The target is an XRE family transcriptional regulator from Oxalobacteraceae, possibly a single domain of it.

Target sequence: MSFLKDLTASPSYNPNRVLDAIIAKLDLKNDAALSRALEVAPPVISKIRHNTLPIGATILIRMHEISDYSIRELRDLMTH

Starting nanobody, numbered sequentially along the chain: QVQLQESGGGLVQAGGSLRLSCAASGRTSLVKQMGWFRQAPGKEREFVAAIILDDGITYDADSVKGRFAISRDNAKNTVYLQMNSLKPEDTAVYYCAAKFGRRPNPDPEYYIYWGQGTQVTVSS

Co-folded model of the target and the binder:
């Protein structure tokens, strides 16, 4: 997933957009439900939203698995 | 939303068998895994067994291994729990649960949808 380093460092990087898209697609109530769907601790979602933890390969694969978005679709959703 | 409805609970003597059913309805296309949990009075909710719906791979708790079997019928959006050689210790409310991920993680915190539960009582 070499594109993740470049993308998450880019000024066009928008982690909130991909998180919100997955929440909408799965009809989840909130970030706590998203953290349960991704099987991560709730602070991980907050850190991603606030750019203190970039989306890594493990989380990207989990996003693909729970949402059925392709990796290409997820990459596109990670930008403004 | 996904709705889960359990059925098949009841009273049975030790050594007997029961088959639980859980029918899923609603937006089921994104559900990747379904499983069974149970909760006895005064105890924490405990994992029993789960199945990954697309390939049929199952896993179960050590306490039920060899006695319980989970299966699915994808055409009916239903999973089953066949419970054999029942013991009084199996007495509990049994809950069906569903999640979007495929990882075999038995933690109930990661299951998104839950049924209302069905009582299983095993008399000695």
């Amino acid at each position: 997933m070499s594109f993740l380093k470049d993308l998450t460092a880019s000024p066009s990087y928008n982690p909130n957009r991909v998180l919100d898209a997955i929440i909408a697609k799965l009809d989840l109530k909130n970030d706590a439900a998203l953290s349960r769907a991704l099987e991560v601790a709730p602070p991980v979602i907050s850190k991603i939203r606030h750019n203190t933890l970039p989306i890594g390969a493990t989380i990207l694969i989990r996003m693909h698995e729970i949402s059925d978005y392709s990796i290409r679709e997820l990459r596109d959703l990670m930008t403004h | 939303q996904v709705q889960l409805q359990e059925s098949g609970g009841g009273l049975v003597q030790a050594g007997g068998s029961l088959r639980l059913s859980c029918a899923a309805s609603g937006r089921t296309s994104l559900v990747k895994q379904m499983g069974w949990f149970r909760q006895a009075p005064g105890k924490e909710r405990e994992f029993v067994a789960a199945i990954i719906l697309d390939d049929g791979i199952t896993y179960d708790a050590d306490s039920v291994k060899g006695r319980f079997a989970i299966s699915r019928d994808n055409a009916k959006n239903t999973v089953y729990l066949q419970m054999n050689s029942l013991k009084p210790e199996d007495t509990a409310v049994y809950y069906c649960a569903a999640k979007f991920g495929r990882r075999p993680n038995p933690d109930p915190e990661y299951y998104i949808y839950w049924g209302q539960g069905t009582q299983v009582t095993v008399s000695s």

Nothing here was measured: all structures and effects on binding are computed predictions.

## Variant 1: L30F and Y110Q

The binder's Leu30, in CDR1, packs against the target's Leu26 and Asp68, while Tyr110, in CDR3, lies against the target's Arg36 and Glu39. With L30F and Y110Q together, predicted binding is greatly reduced. The complex cannot be modelled reliably, so there are no new contacts to interpret, and neither mutation can be singled out. The starting design remains the baseline.

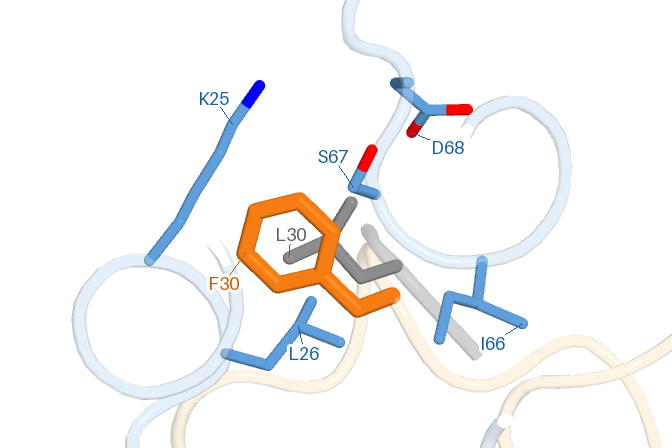
L30F near the target's Leu26 and Asp68, with the old side chain gray, the new one orange and target residues blue. Throughout, dashed lines are the polar contacts of just the one model drawn; only those that persist from model to model count as bonds in the text.

## Variant 2: E109N

Glu109 in CDR3 rests against the target's Arg36. Replacing it with neutral asparagine improves the modelled interface, and E109N enters the baseline. Asn109 touches the same arginine, so the contacts do not explain the gain, but a negative charge appears unnecessary here.

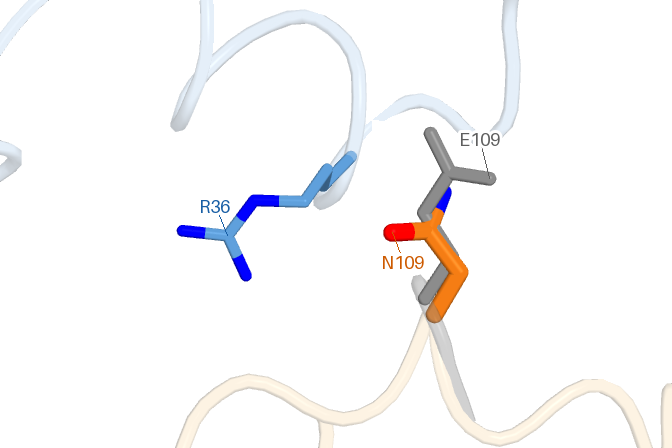
E109N beside the target's Arg36.

## Variant 3: L30T and R103G

In this baseline Leu30 touches the target's Asp68. Arg103, in CDR3, forms a salt bridge with the target's Glu39 and packs against both it and Arg62. The combination of L30T and R103G is a poorer predicted binder and is dropped. Thr30 meets Leu26 instead, Gly103 only grazes Glu39, and the binder's Asn105 loses its hydrogen bond to that glutamate. Weaker pairing with Glu39 is a plausible cause, although L30T may contribute.

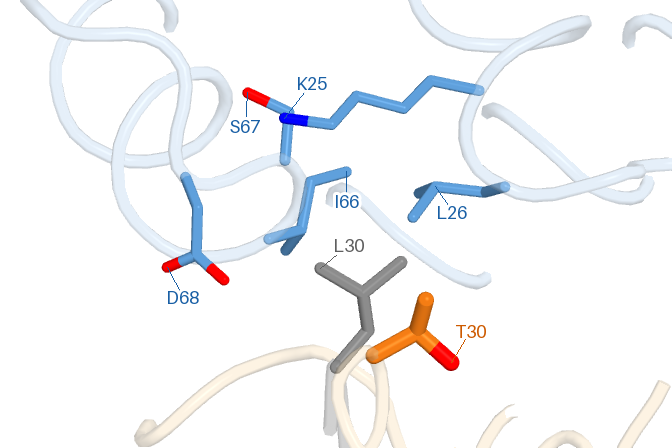
L30T near the target's Leu26 and Asp68.

## Variant 4: R102H and N109E

Arg102 in CDR3 just brushes the target's Glu65, and Asn109 packs against Arg36. Making R102H while restoring the glutamate with N109E is expected to hurt, so the baseline stands. His102 finds no lasting partner, Glu109 hardly reaches Arg36, and the binder's Lys32 loses its hydrogen bond to the Glu65 backbone. The result fits the earlier preference for Asn109, without separating the two mutations.

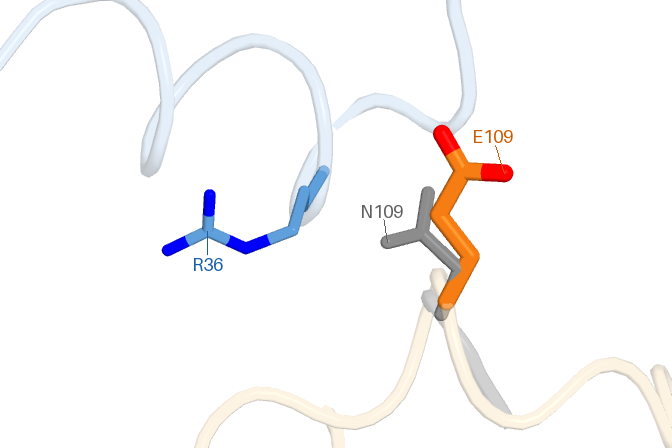
N109E beside the target's Arg36.

## Variant 5: R103Y

R103Y alone removes the arginine that pairs with the target's Glu39 and lies close to the like-charged Arg62. The modelled interface deteriorates, and Arg103 stays. Tyrosine makes only slight contact with Glu39, and the hydrogen bond from the binder's Asn105 again disappears. The salt bridge seems to be worth more than any relief from repulsion by Arg62.

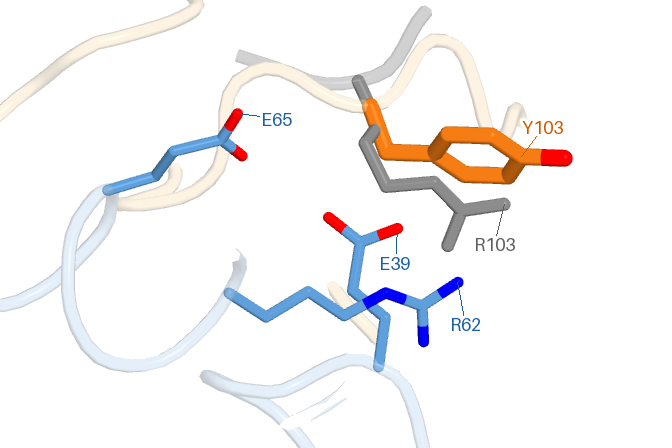
R103Y among the target's Glu39, Arg62 and Glu65.

## Variant 6: G101L and Y110F

Gly101 in CDR3 scarcely touches the target's Ile66, while Tyr110 packs against Arg36 and Glu39. Together, G101L and Y110F are predicted to be advantageous, and both join the baseline.

Leu101 reaches five target residues: Leu38, Glu39, Arg62, Glu65 and Ile66. Next to it, the binder's Arg102 now packs against Glu65 and hydrogen-bonds to it through its own backbone. Phe110 keeps the tyrosine's partners. Leucine probably fills space that glycine left empty, covering nonpolar side chains and the carbon stems of charged ones, though it is not tested apart from Y110F.

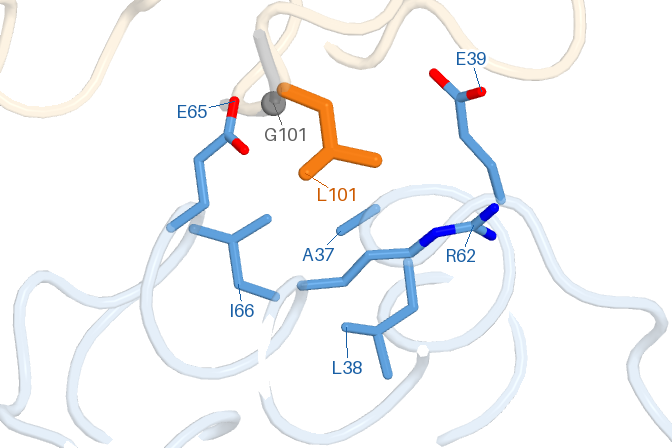
G101L among the target's Leu38, Glu39, Arg62, Glu65 and Ile66.

## Variant 7: R103V and N105S

Two CDR3 residues engage the target's Glu39, Arg103 by a salt bridge and Asn105 by a hydrogen bond. With R103V and N105S, predicted binding is reduced, and the pair is discarded. Both shorter side chains are left with only marginal contact to Glu39. The lost charge pair is the likelier cause, since replacing Arg103 alone has already been unfavorable.

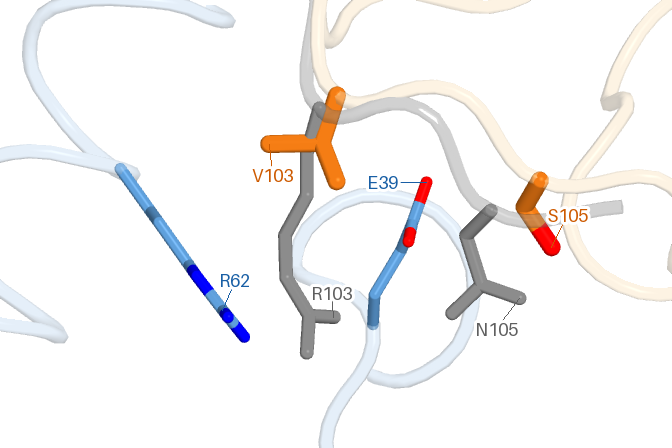
R103V and N105S near the target's Glu39 and Arg62.

## Variant 8: D54S and I112V

Asp54 in CDR2 has no consistent contact with the target, whereas Ile112 in CDR3 sits against the target's Arg36 and Ala37. The variant carrying D54S and I112V is a better predicted binder and becomes the baseline.

Ser54 stays clear of the target, and Val112 keeps both partners. Elsewhere, the binder's Gln1 and Arg27 engage the target's Asp27, and Phe100 reaches Ala37, while Lys32 loses its salt bridge to the target's Asp68. The smaller valine may let the binder settle differently, but neither mutation is isolated.

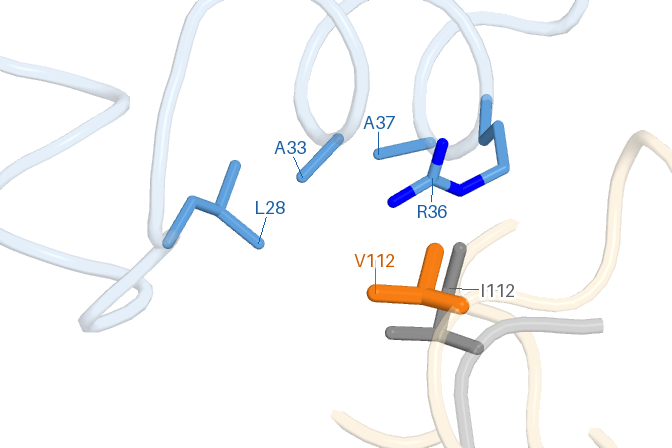
I112V near the target's Ala33, Arg36 and Ala37.

## Variant 9: N109Q and F110E

Asn109 now only skims the target's Arg36, and Phe110 packs against Glu39. Combining N109Q with F110E is predicted to be severely damaging, and neither is kept. Gln109 remains peripheral, while Glu110 puts a negative charge against Glu39, and the binder's Arg103 stops packing there. Repulsion could contribute, but this paired change cannot show that charge is responsible.

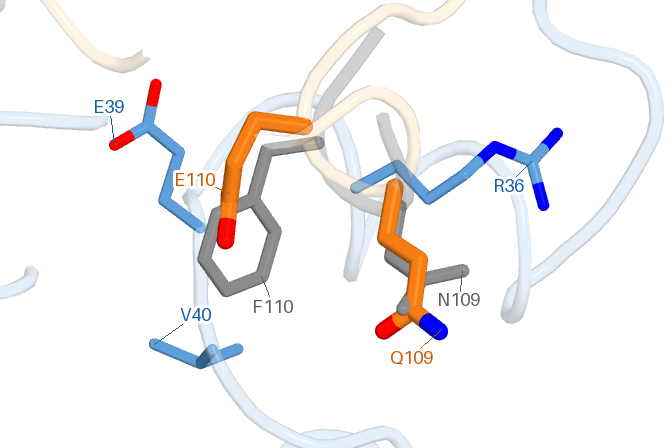
F110E and N109Q near the target's Arg36, Glu39 and Val40.

## Variant 10: F100W

Phe100 in CDR3 lies against a nonpolar patch formed by the target's Leu26, Leu28, Ala37 and Ile66. With F100W the modelled interface deteriorates sharply, so phenylalanine stays. Tryptophan touches the same four residues, and the binder's Arg27 loses contact with the target's Asp27. The larger double ring may fit poorly, adding bulk without reaching new partners.

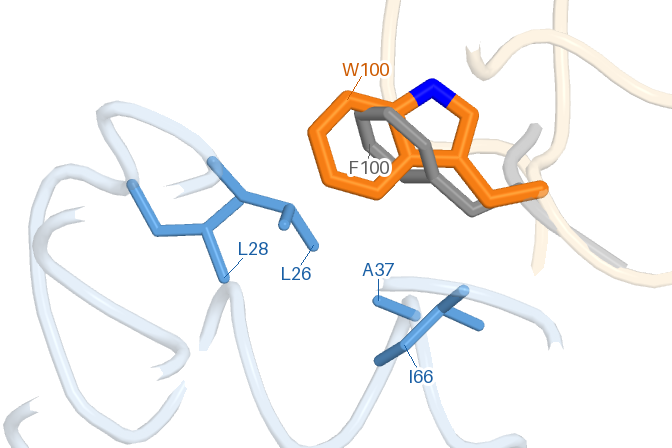
F100W against the target's Leu26, Leu28, Ala37 and Ile66.

## Variant 11: R103F

R103F exchanges the arginine that bridges to the target's Glu39 for a nonpolar ring. Predicted binding is reduced, and the baseline is retained. Phe103 merely grazes Glu65, and the binder's Leu101 loses contact with the target's Leu38. Glycine, tyrosine, valine and phenylalanine all lack the positive charge, which suggests that size alone cannot substitute for it.

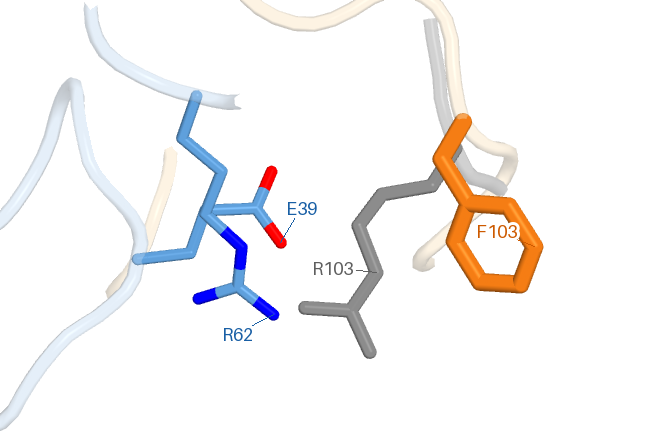
R103F near the target's Glu39 and Arg62.

## Variant 12: L101I

Leu101 contacts the target's Leu38, Glu39, Arg62, Glu65 and Ile66, and L101I moves its branch point closer to the backbone. This is expected to hurt badly and is not adopted. Ile101 misses Glu65, the binder's Arg102 loses both its packing and its backbone hydrogen bond there, and Phe100 loses the target's Ala37. Because the two isomers are similarly hydrophobic, shape is the likely explanation: early branching may displace the neighboring loop residues.

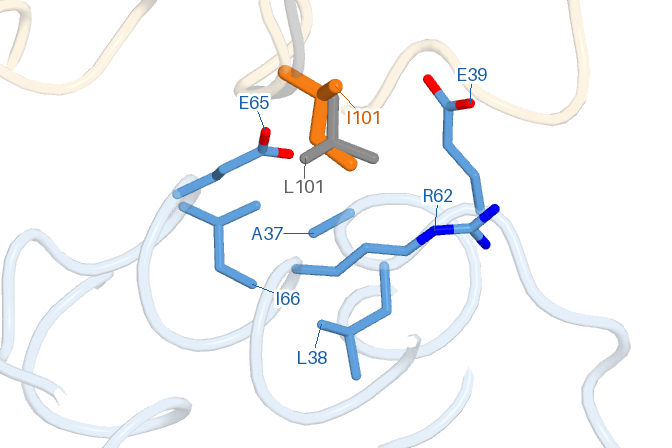
L101I among the target's Leu38, Glu39, Arg62, Glu65 and Ile66.

## Variant 13: K32N

Lys32 in CDR1 donates a hydrogen bond to the backbone of the target's Glu65. K32N gives a poorer predicted binder, and lysine is kept. Asn32 hardly touches Glu65, and two other CDR1 contacts go: Arg27 with the target's Asp27, and Leu30 with Asp68. Asparagine is probably too short to make the same bond.

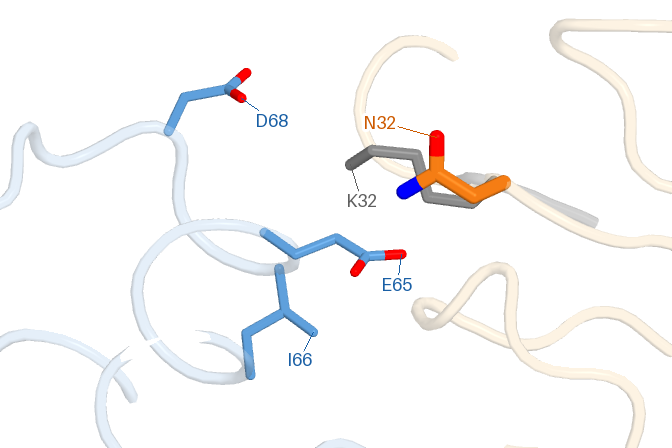
K32N near the target's Glu65, Ile66 and Asp68.

## Variant 14: F100Y

F100Y adds a hydroxyl to the ring that packs against the target's Leu26, Leu28, Ala37 and Ile66. Predicted binding is improved, and Tyr100 passes into the baseline. It keeps all four partners, while the binder's Gln1 gains a hydrogen bond between its backbone and that of the target's Asp27. No bond to the hydroxyl is evident, so the local contacts leave the gain unexplained. The patch appears to suit a single ring better than tryptophan's two.

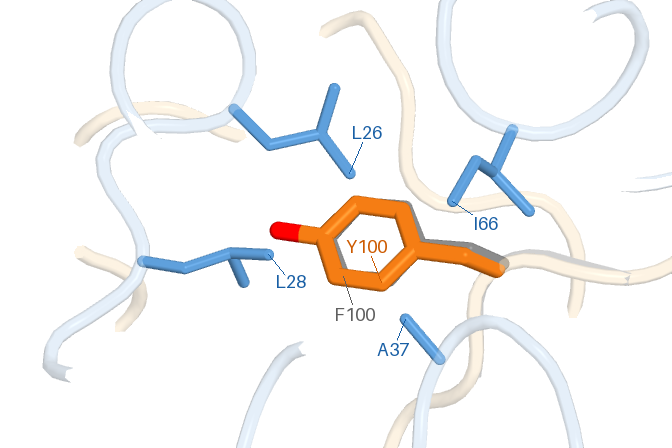
F100Y against the target's Leu26, Leu28, Ala37 and Ile66.

## Variant 15: L30A and L101P

Leu30 now covers the target's Lys25, Leu26, Ser67 and Asp68, and Leu101 retains its five partners. L30A with L101P is predicted to be highly damaging, leaving the baseline as it is. No dependable bound arrangement emerges. Both mutations remove packing surface, and proline also constrains the backbone, so either or both could be responsible.

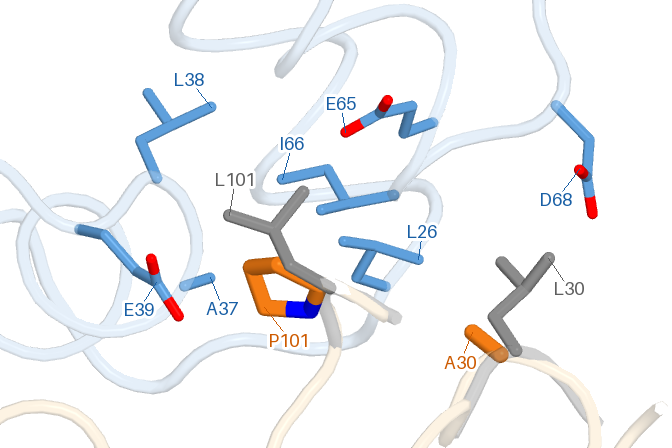
L101P and L30A, with the target's Leu26, Leu38, Glu39, Ile66 and Asp68.

## Variant 16: F110D

Phe110 packs against the target's Glu39 and Val40. F110D leaves predicted binding essentially unchanged and is not carried forward. Asp110 touches Glu39 despite their like charges, and the binder's Lys32 regains its salt bridge to the target's Asp68, perhaps in compensation. Neither a missing ring nor a negative charge at 110 therefore seems enough to explain variants 1 and 9.

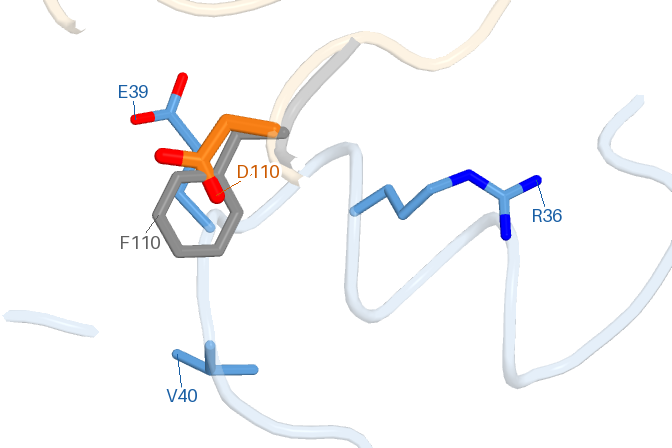
F110D near the target's Glu39 and Val40.

## Variant 17: K32N

K32N is tried again, now with Tyr100 present, replacing the lysine that bonds to the target's Glu65 backbone. Once more the modelled interface deteriorates, and Lys32 stays. Asn32 makes only glancing contact with Glu65, and the binder's Gln1 stops packing against the target's Asp27. The same loss in two backgrounds supports a need for lysine's reach.

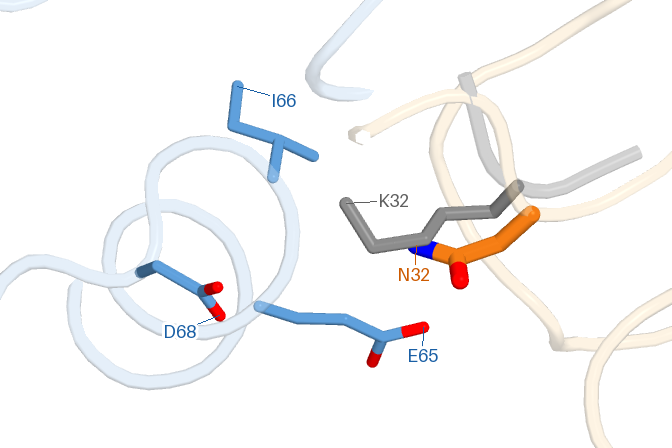
K32N beside the target's Glu65, Ile66 and Asp68.

## Variant 18: L30F, T58S and N105S

Leu30 touches the target's Lys25, Leu26, Ser67 and Asp68, Thr58 in CDR2 has no stable partner, and Asn105 hydrogen-bonds to Glu39. Together, L30F, T58S and N105S are expected to help, and all three enter the baseline.

Phe30 keeps Lys25, Leu26 and Ser67, while neither serine holds a contact. The binder gains a backbone hydrogen bond from Tyr111 to the target's Arg36, and Val112 and Gln1 reach the target's Ala33 and Lys29, respectively. These may outweigh the lost Asn105 bond, though no single mutation can take the credit. L30F and N105S both appeared in rejected variants, so a poor combination need not rule out its parts.

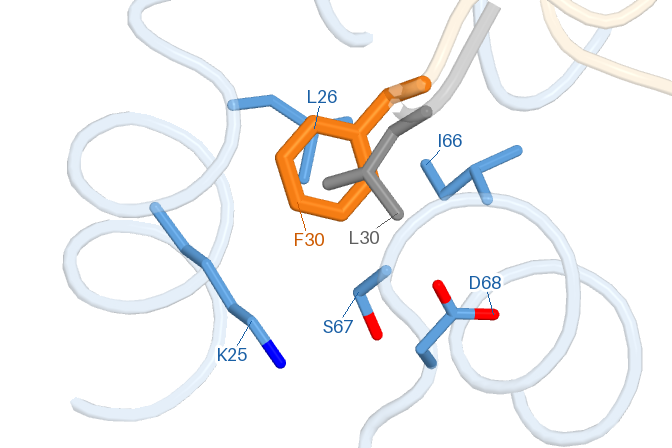
L30F against the target's Lys25, Leu26, Ser67 and Asp68.

## What the target asks of a binder

Variant 18 is the best design overall, a far better predicted binder than the start, with a confidently modelled interface. It carries L30F, D54S, T58S, F100Y, G101L, N105S, E109N, Y110F and I112V.

Final sequence: QVQLQESGGGLVQAGGSLRLSCAASGRTSFVKQMGWFRQAPGKEREFVAAIILSDGISYDADSVKGRFAISRDNAKNTVYLQMNSLKPEDTAVYYCAAKYLRRPSPDPNFYVYWGQGTQVTVSS

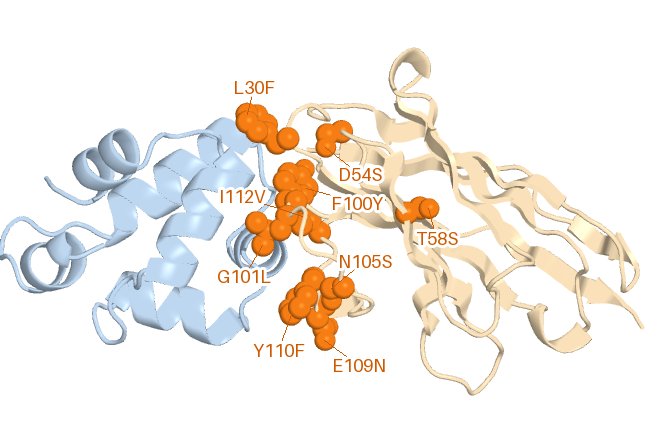
The final complex, with the target pale blue, the binder pale orange and side chains that differ from the start as orange spheres.

The predictions favor a CDR3 core of closely fitted side chains. Binder position 100 needs a single aromatic ring, preferably tyrosine, over the target's Leu26, Leu28, Ala37 and Ile66. Position 101 favors leucine against Leu38, Ile66 and their charged neighbors.

Around this core, the models favor long, positive side chains: Arg103 pairs with the target's Glu39, as does Lys99, and Lys32 reaches the Glu65 backbone. The binder's Phe30 and Val112 add packing, although neither is tested alone. Position 109 prefers asparagine to glutamate, position 110 accepts phenylalanine or aspartate, and the Asn105 hydrogen bond appears dispensable.

The changes to avoid, on these predictions, are extra bulk at 100, early branching at 101, shortening Lys32 and removing the charge at 103.